Side-chain changes in a minibinder against a redox-active protein

The target, a redox-active protein, has the sequence: MDEQKNFDNILTRAYKRMHRYTCGEASLQALLELWDLPYDANSWATAGYLGAIGSGTTTCGLLIGSTIGIGLQCGRNSKGIPEENDDEREKAIQAVNELYTEFLTKFGSTDCKILNKVDFRKGEEISEWMIQKGWKQTCDIFLNYTMRKCLAMAKDGKI

The starting design is an 84-residue helical minibinder: MSSDDEENQDILDAFVAFLKLYAGQRDVFLTLLRGGLEFLSENPDLFEEFVEELLDYFHEVGNEERERDVRREAREMRRRMRRR

Folding the sequences together gives this model.
């Protein structure tokens, strides 16, 4: 119960951050909070992600932020370098692969442009998407899905 | 703030983010600027917040051309809003 309420609060904050900052920051920061990881500089790891969206082709930022958060969690007790923690690295690889594979199966793509059906280099397409709150049928759903999948994998010992 | 106002604030924030990103591509910038101004024209308080935030930003970073673009487009939209 307390665990579920904490998760709900974290998810609520992530939704608000996604609309203020970037999707990558939203998912990453949510995982930092969920797993009590150092927030400091780690919270900035995806700060420039909107620039990738602006290139017109990039992986969904919610997956990118999740990938980084999973790596940080799997390696939380690592001395940092170099080759001593192969089991932790493999665990992160397997968890991210499971996340991406299931995301791909459920939504048909991992590409932001394909998922949203918006060319983020074209002002009219961007404007229409924002006015129609296009993220409500796409990015909000992906945030919910990725965060719940990450929580489930952690409970199953995979993260 | 009401649910509609919170959602309109999210739209405002998204427009600001993309306008900053495309400041160097004037055609994309103007398209987004006009879209945001038109959308927010139905909410004068958010409209003025949007304009002020953009003007403050472009003044701070020293982008006089985009600052002039924002002032001109906002002035033109205000005239259209008075006819409503």
């Amino acid at each position: 119960m307390d665990e579920q309420k904490n998760f709900d609060n974290i998810l609520t904050r992530a939704y608000k951050r996604m609309h203020r900052y970037t999707c990558g920051e939203a998912s990453l920061q949510a995982l930092l909070e969920l797993w009590d990881l150092p927030y400091d500089a780690n919270s900035w790891a995806t700060a420039g992600y909107l620039g990738a969206i602006g290139s017109g082709t990039t992986t969904c930022g919610l997956l990118i932020g999740s990938t980084i958060g999973i790596g940080l969690q799997c390696g939380r007790n690592s001395k940092g370098i170099p080759e001593e923690n192969d089991d932790e690295r493999e665990k992160a690889i397997q968890a991210v692969n499971e996340l991406y594979t299931e995301f791909l199966t459920k939504f048909g793509s991992t590409d932001c442009k394909i998922l949203n059906k918006v060319d983020f280099r074209k002002g009219e397409e961007i404007s229409e998407w924002m006015i129609q709150k296009g993220w409500k049928q796409t990015c909000d759903i992906f945030l919910n899905y990725t965060m719940r999948k990450c929580l489930a994998m952690a409970k199953d010992g995979k993260i | 703030m009401s649910s509609d106002d919170e959602e309109n604030q999210d739209i405002l924030d998204a427009f600001v983010a993309f306008l900053k990103l495309y400041a160097g591509q004037r055609d994309v910038f103007l398209t987004l600027l006009r879209g945001g101004l038109e959308f927010l024209s139905e909410n004068p308080d958010l409209f003025e917040e949007f304009v002020e935030e953009l003007l403050d930003y472009f003044h701070e970073v020293g982008n006089e051309e985009r600052e002039r673009d924002v002032r001109r487009e906002a002035r033109e939209m205000r005239r259209r809003m008075r006819r409503r």

The site centres on a target helix bearing I126, S127, M130 and I131, flanked by F120, K133 and W135, with H19, R20, L50 and G54 nearby. The binder's first helix lies across it, presenting I11, A14, F15, F18 and Y22. Its second helix adds T31, L32 and F39, and its third offers E53 to target R20. All structures and binding effects here are computed, and nothing has been measured. Each mutant is compared with the working design, the best one so far.

We begin with F18→S/Y22→D, which gives a large predicted loss. Binder F18 sits among target L50, F120, I126 and M130, whereas serine only grazes the last two. Binder Y22 hydrogen-bonds to the backbone of target G54 and F120, and aspartate finds no steady partner. Both replacements are probably too short and polar, though their effects cannot be separated.

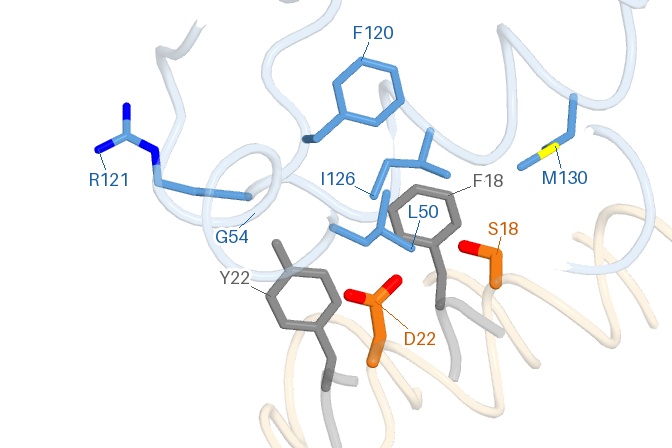
F18→S/Y22→D near target L50, G54, F120, I126 and M130, with old side chains gray, new ones orange and target residues blue. Here and below, any dashes link polar atoms that lie close in one sampled model; some don't hold up in repeat predictions, and the text doesn't count them.

A14→I, on the first helix, comes out as a predicted loss. Alanine touches target M130, and isoleucine adds H19 and W135, while binder I11 loses M130. The extra contacts bring no benefit, perhaps because a side chain branched so close to the backbone fits awkwardly here.

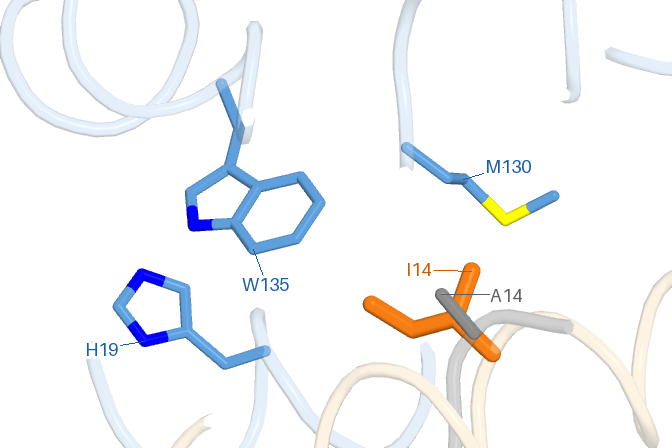
A14→I beside target H19, M130 and W135.

With E53→Y, predicted binding is essentially unchanged. The third helix gives up its salt bridge to target R20, and tyrosine makes no lasting contact in its place. That ion pair appears dispensable.

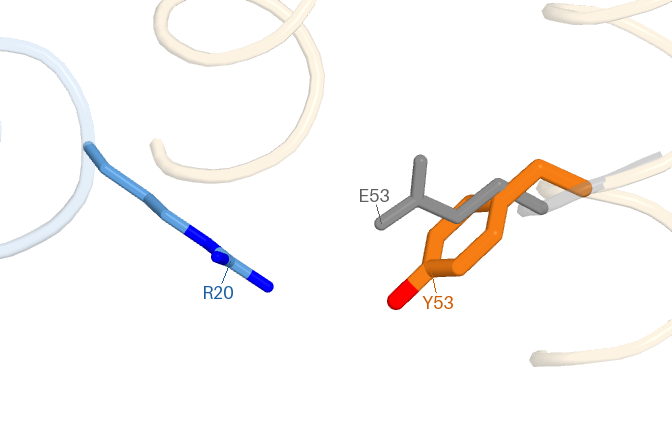
E53→Y with target R20.

D10→F/F18→L brings a large predicted loss. Binder D10 rests against target H19 and W135, but phenylalanine settles on neither. Leucine at binder 18 touches just M130, leaving target L50, F120 and I126. Hydrophobic character alone may not replace the ring's reach, although either change could be responsible.

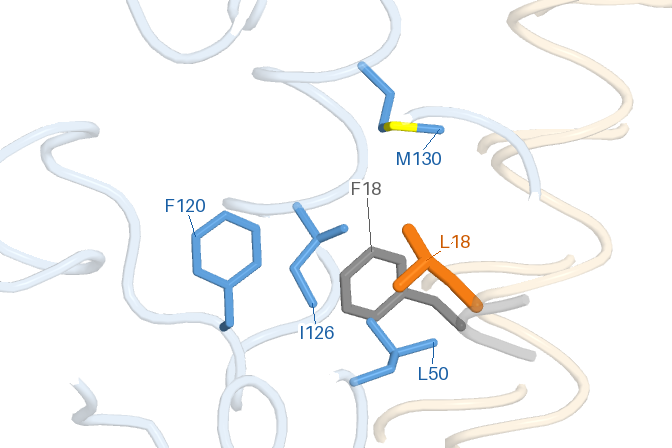
F18→L among target L50, F120, I126 and M130.

For D10→I/A14→Y, the result is a predicted gain. Isoleucine keeps aspartate's contacts with target H19 and W135, without the charge. Tyrosine extends beyond M130 to target H19, W129 and W135, and binder D13 now meets target R20. A flat ring plausibly suits these aromatic neighbours better than isoleucine at 14 does, but the credit belongs to the pair. Both changes enter the working design.

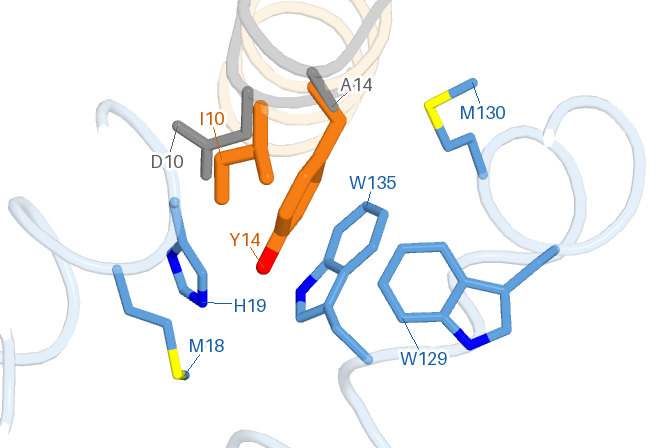
D10→I/A14→Y against target H19, W129, M130 and W135.

I11→A/T31→I makes no appreciable difference to the prediction. Alanine retains target W135 but lets go of M130 and K133, and binder N8 picks up a hydrogen bond to that lysine. On the second helix, isoleucine covers target G123 and E124 as threonine does. Bulk at binder 11 seems optional, unless the effects cancel. Neither change is kept.

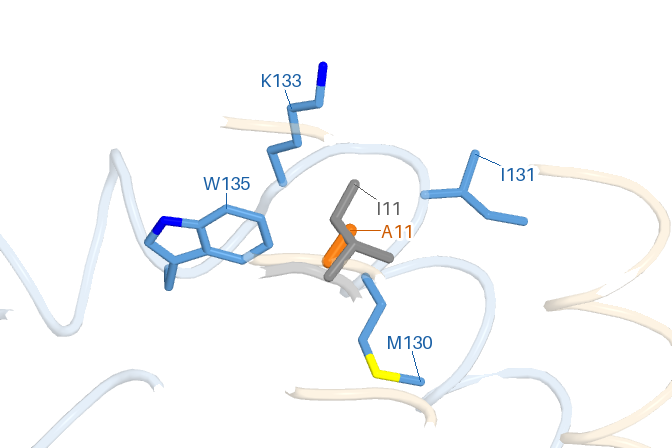
I11→A near target M130, K133 and W135.

A17→K yields a predicted gain. The first-helix alanine only brushes target L50. Lysine lies along that leucine and hydrogen-bonds to the backbone of target M18, H19 and Y21, while binder Y22 gains contact with target I126. Backbone carbonyls are natural acceptors for a lysine amine, and reaching them likely explains the benefit of this single change. K17 joins the working design.

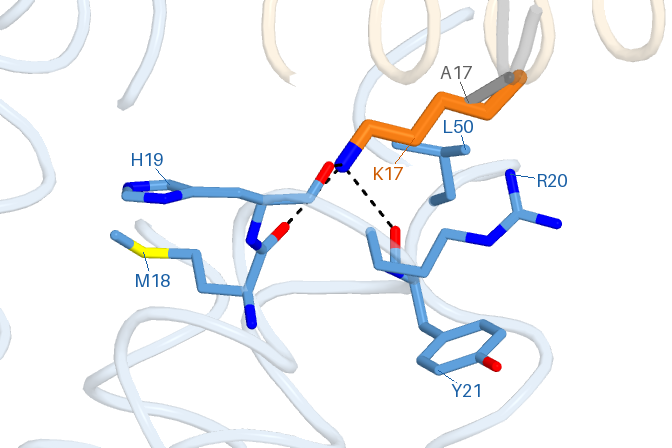
A17→K with target M18, H19, R20, Y21 and L50.

Y14→K/F18→I produces a large predicted loss. Lysine still touches target H19, M130 and W135 but misses W129. Isoleucine contacts target I53, I126 and M130, abandoning L50 and F120. Binder D13 also loses its salt bridge to target R20, and binder K17 its bond to target M18. Removing both rings seems to unsettle their neighbours too.

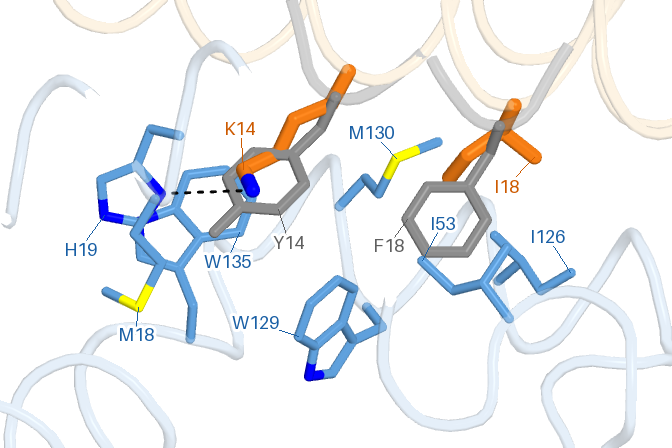
Y14→K/F18→I amid target H19, I53, I126, W129, M130 and W135.

From I11→T/G35→A comes a predicted gain. Threonine trades isoleucine's contacts with target K133 and W135 for a position against M130, hydrogen-bonded to its backbone. Binder N8 bonds to target K133, while binder E7 loses its salt bridge there and leans on target K136. Alanine at binder 35, like glycine, scarcely meets target S127 and I131, but may steady the second helix. Either change could supply the benefit, and both are carried forward.

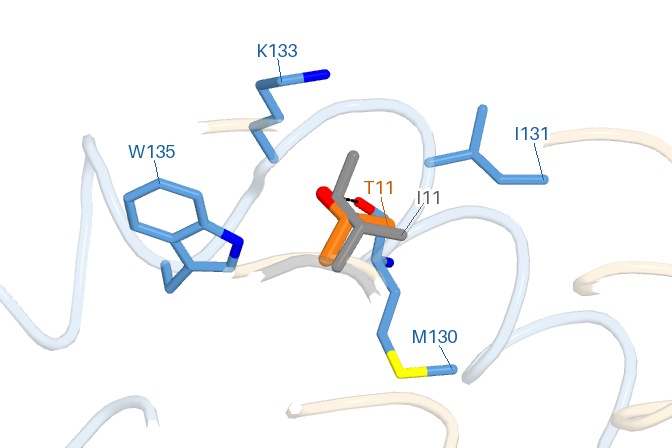
I11→T beside target M130, I131, K133 and W135.

D13→E/L21→F is neutral in the prediction. Glutamate stays against target R20 but lacks aspartate's salt bridge, and binder K20 comes close to that like-charged arginine. Phenylalanine at binder 21 rests on target L50, G51 and G54, which leucine hardly reaches. One might suspect that better packing offsets poorer electrostatics. The pair is set aside.

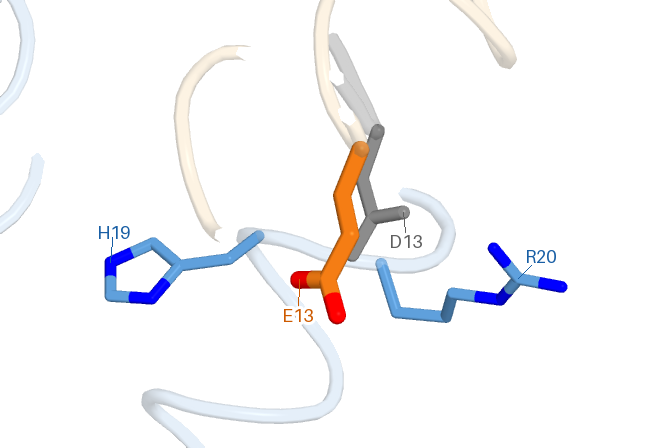
D13→E near target H19 and R20.

L21→F alone also leaves predicted binding about level. The ring makes the same contacts with target L50, G51 and G54, so there is little sign of a benefit masked by E13. Covering this patch apparently adds little, and leucine stays.

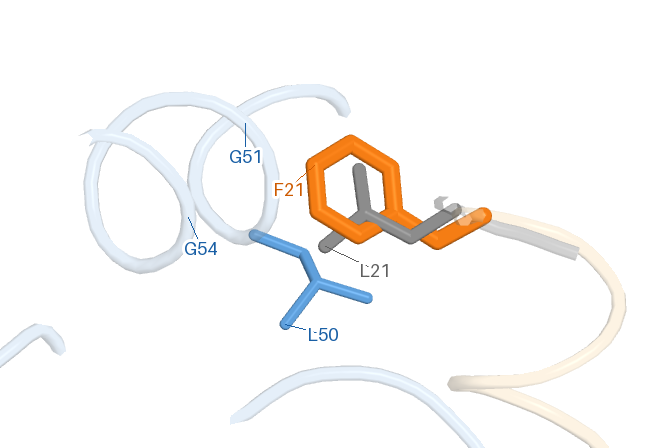
L21→F over target L50, G51 and G54.

On the second helix, V28→E/T31→H results in a predicted loss. Valine skims target R121 and G123, and glutamate forms a hydrogen bond to the G123 backbone. Histidine keeps threonine's contacts with target G123 and E124. These contacts do not explain the loss, though placing a carboxylate near target E124 could carry a cost.

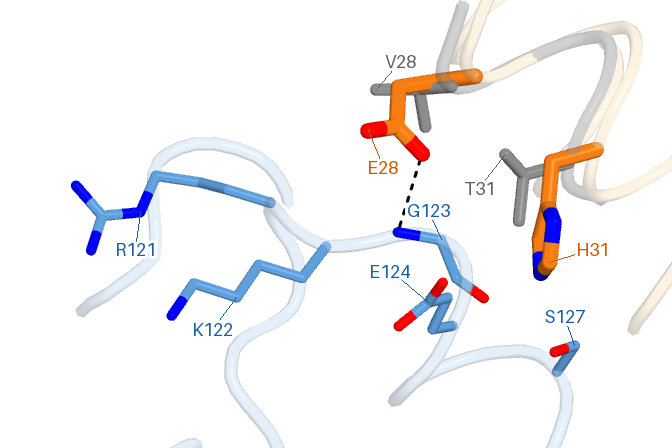
V28→E/T31→H alongside target R121, G123 and E124.

I10→R/F39→L leads to a large predicted loss. Arginine preserves the contacts with target H19 and W135, adding a hydrogen bond to H19 and a salt bridge to target D140. Leucine, like phenylalanine, touches target I131. However, binder T11 loses its hold on target M130, and binder N8 its bond to target K133. The new polar contacts may come at the price of shifting the first helix, or the smaller residue at 39 may support the fold less well.

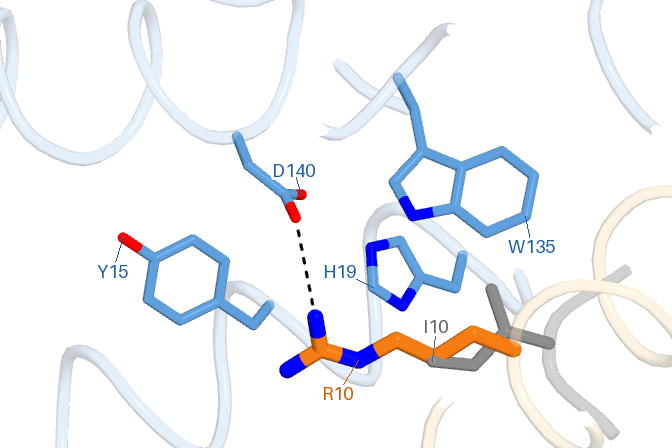
I10→R with target H19, W135 and D140.

A large predicted loss follows F15→Q/E53→D. Binder F15 spans target S127, M130 and I131, while glutamine holds only M130. Aspartate at binder 53 drops the salt bridge to target R20. Since E53→Y sheds that bridge harmlessly, the missing ring at 15 is the likelier cause.

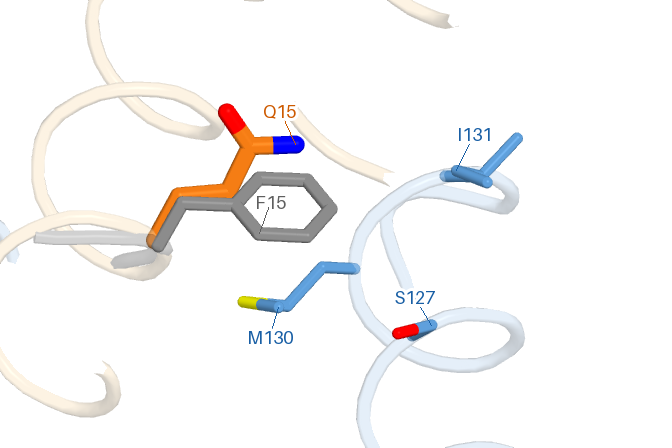
F15→Q against target S127, M130 and I131.

V28→T/L32→F registers a large predicted loss. Threonine, like valine, remains at the margin near target R121. Phenylalanine keeps leucine's contacts with target G123 and I126 but not S127. Binder T31 also slips off target E124, and binder K17 no longer lies against target Y21. The ring may be too bulky between the helices, though it is not tested alone.

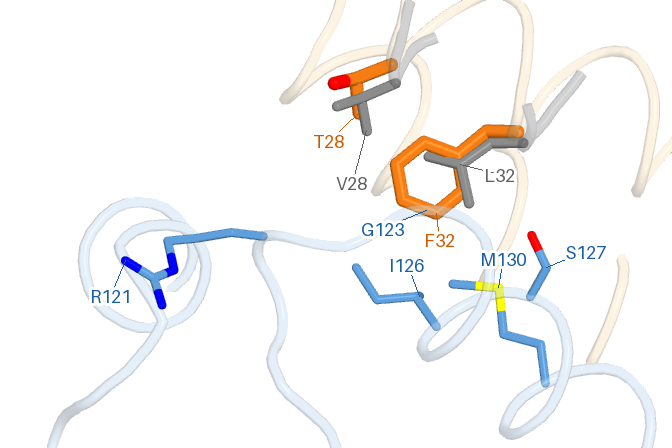
V28→T/L32→F near target R121, G123, I126 and S127.

Y14→F/F15→S carries a large predicted loss. Phenylalanine retains tyrosine's partners, target H19, W129, M130 and W135, and its backbone bonds to that of H19. Serine leaves target S127 and I131 and only grazes M130. Binder T11 and K17 lose their hydrogen bonds to target M130 and H19, respectively. With position 14 still well engaged, suspicion again falls on the removal of F15.

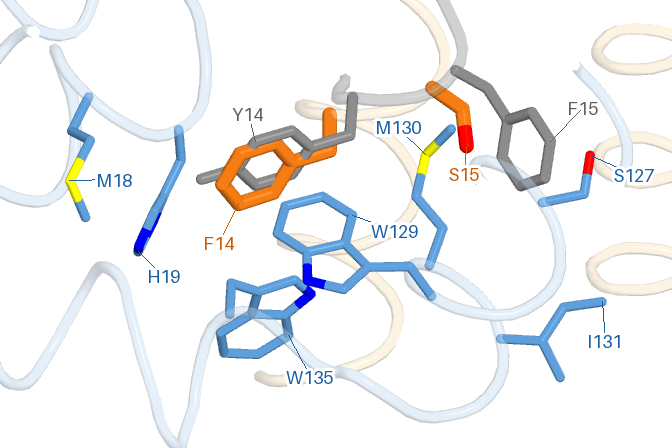
Y14→F/F15→S among target H19, S127, W129, M130, I131 and W135.

The best design overall carries D10→I/I11→T/A14→Y/A17→K/G35→A. It shows a large predicted gain over the start, and its interface is modelled with confidence.

Its sequence is: MSSDDEENQITLDYFVKFLKLYAGQRDVFLTLLRAGLEFLSENPDLFEEFVEELLDYFHEVGNEERERDVRREAREMRRRMRRR

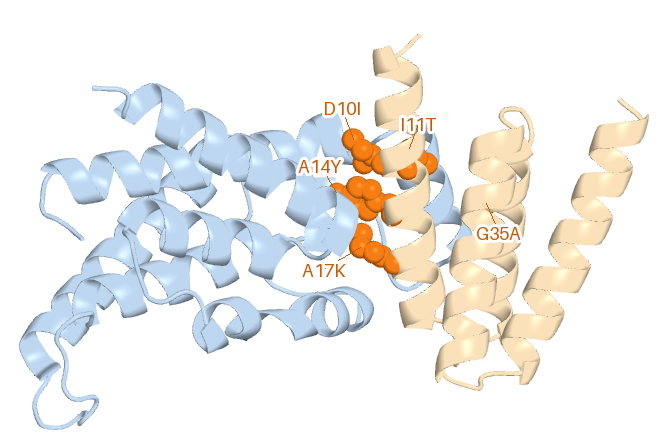
The final complex, with the target pale blue, the binder pale orange and side chains that differ from the start as orange spheres.

For this target, the predictions favor an aromatic face on the binder's first helix: F15 over target S127, M130 and I131, F18 against target L50, F120 and I126, and Y14 beside target H19, W129 and W135, introduced together with I10. Every mutant that removes F15 or F18 suffers a large predicted loss, though each includes another change. Around this core, they favor side chains that hydrogen-bond to the target's backbone. Binder K17, reaching target M18, H19 and Y21, is the clearest case, supported by T11 at target M130 and Y22 at target G54 and F120. On the second helix, the favored design keeps L32 and F39 and has alanine at 35.

The predictions argue against shrinking the core rings or placing isoleucine at binder 14 and, less directly, against enlarging L32 or putting arginine at 10. Binder positions 21 and 53 look tolerant, and extra contacts or salt bridges are no guarantee of a predicted gain.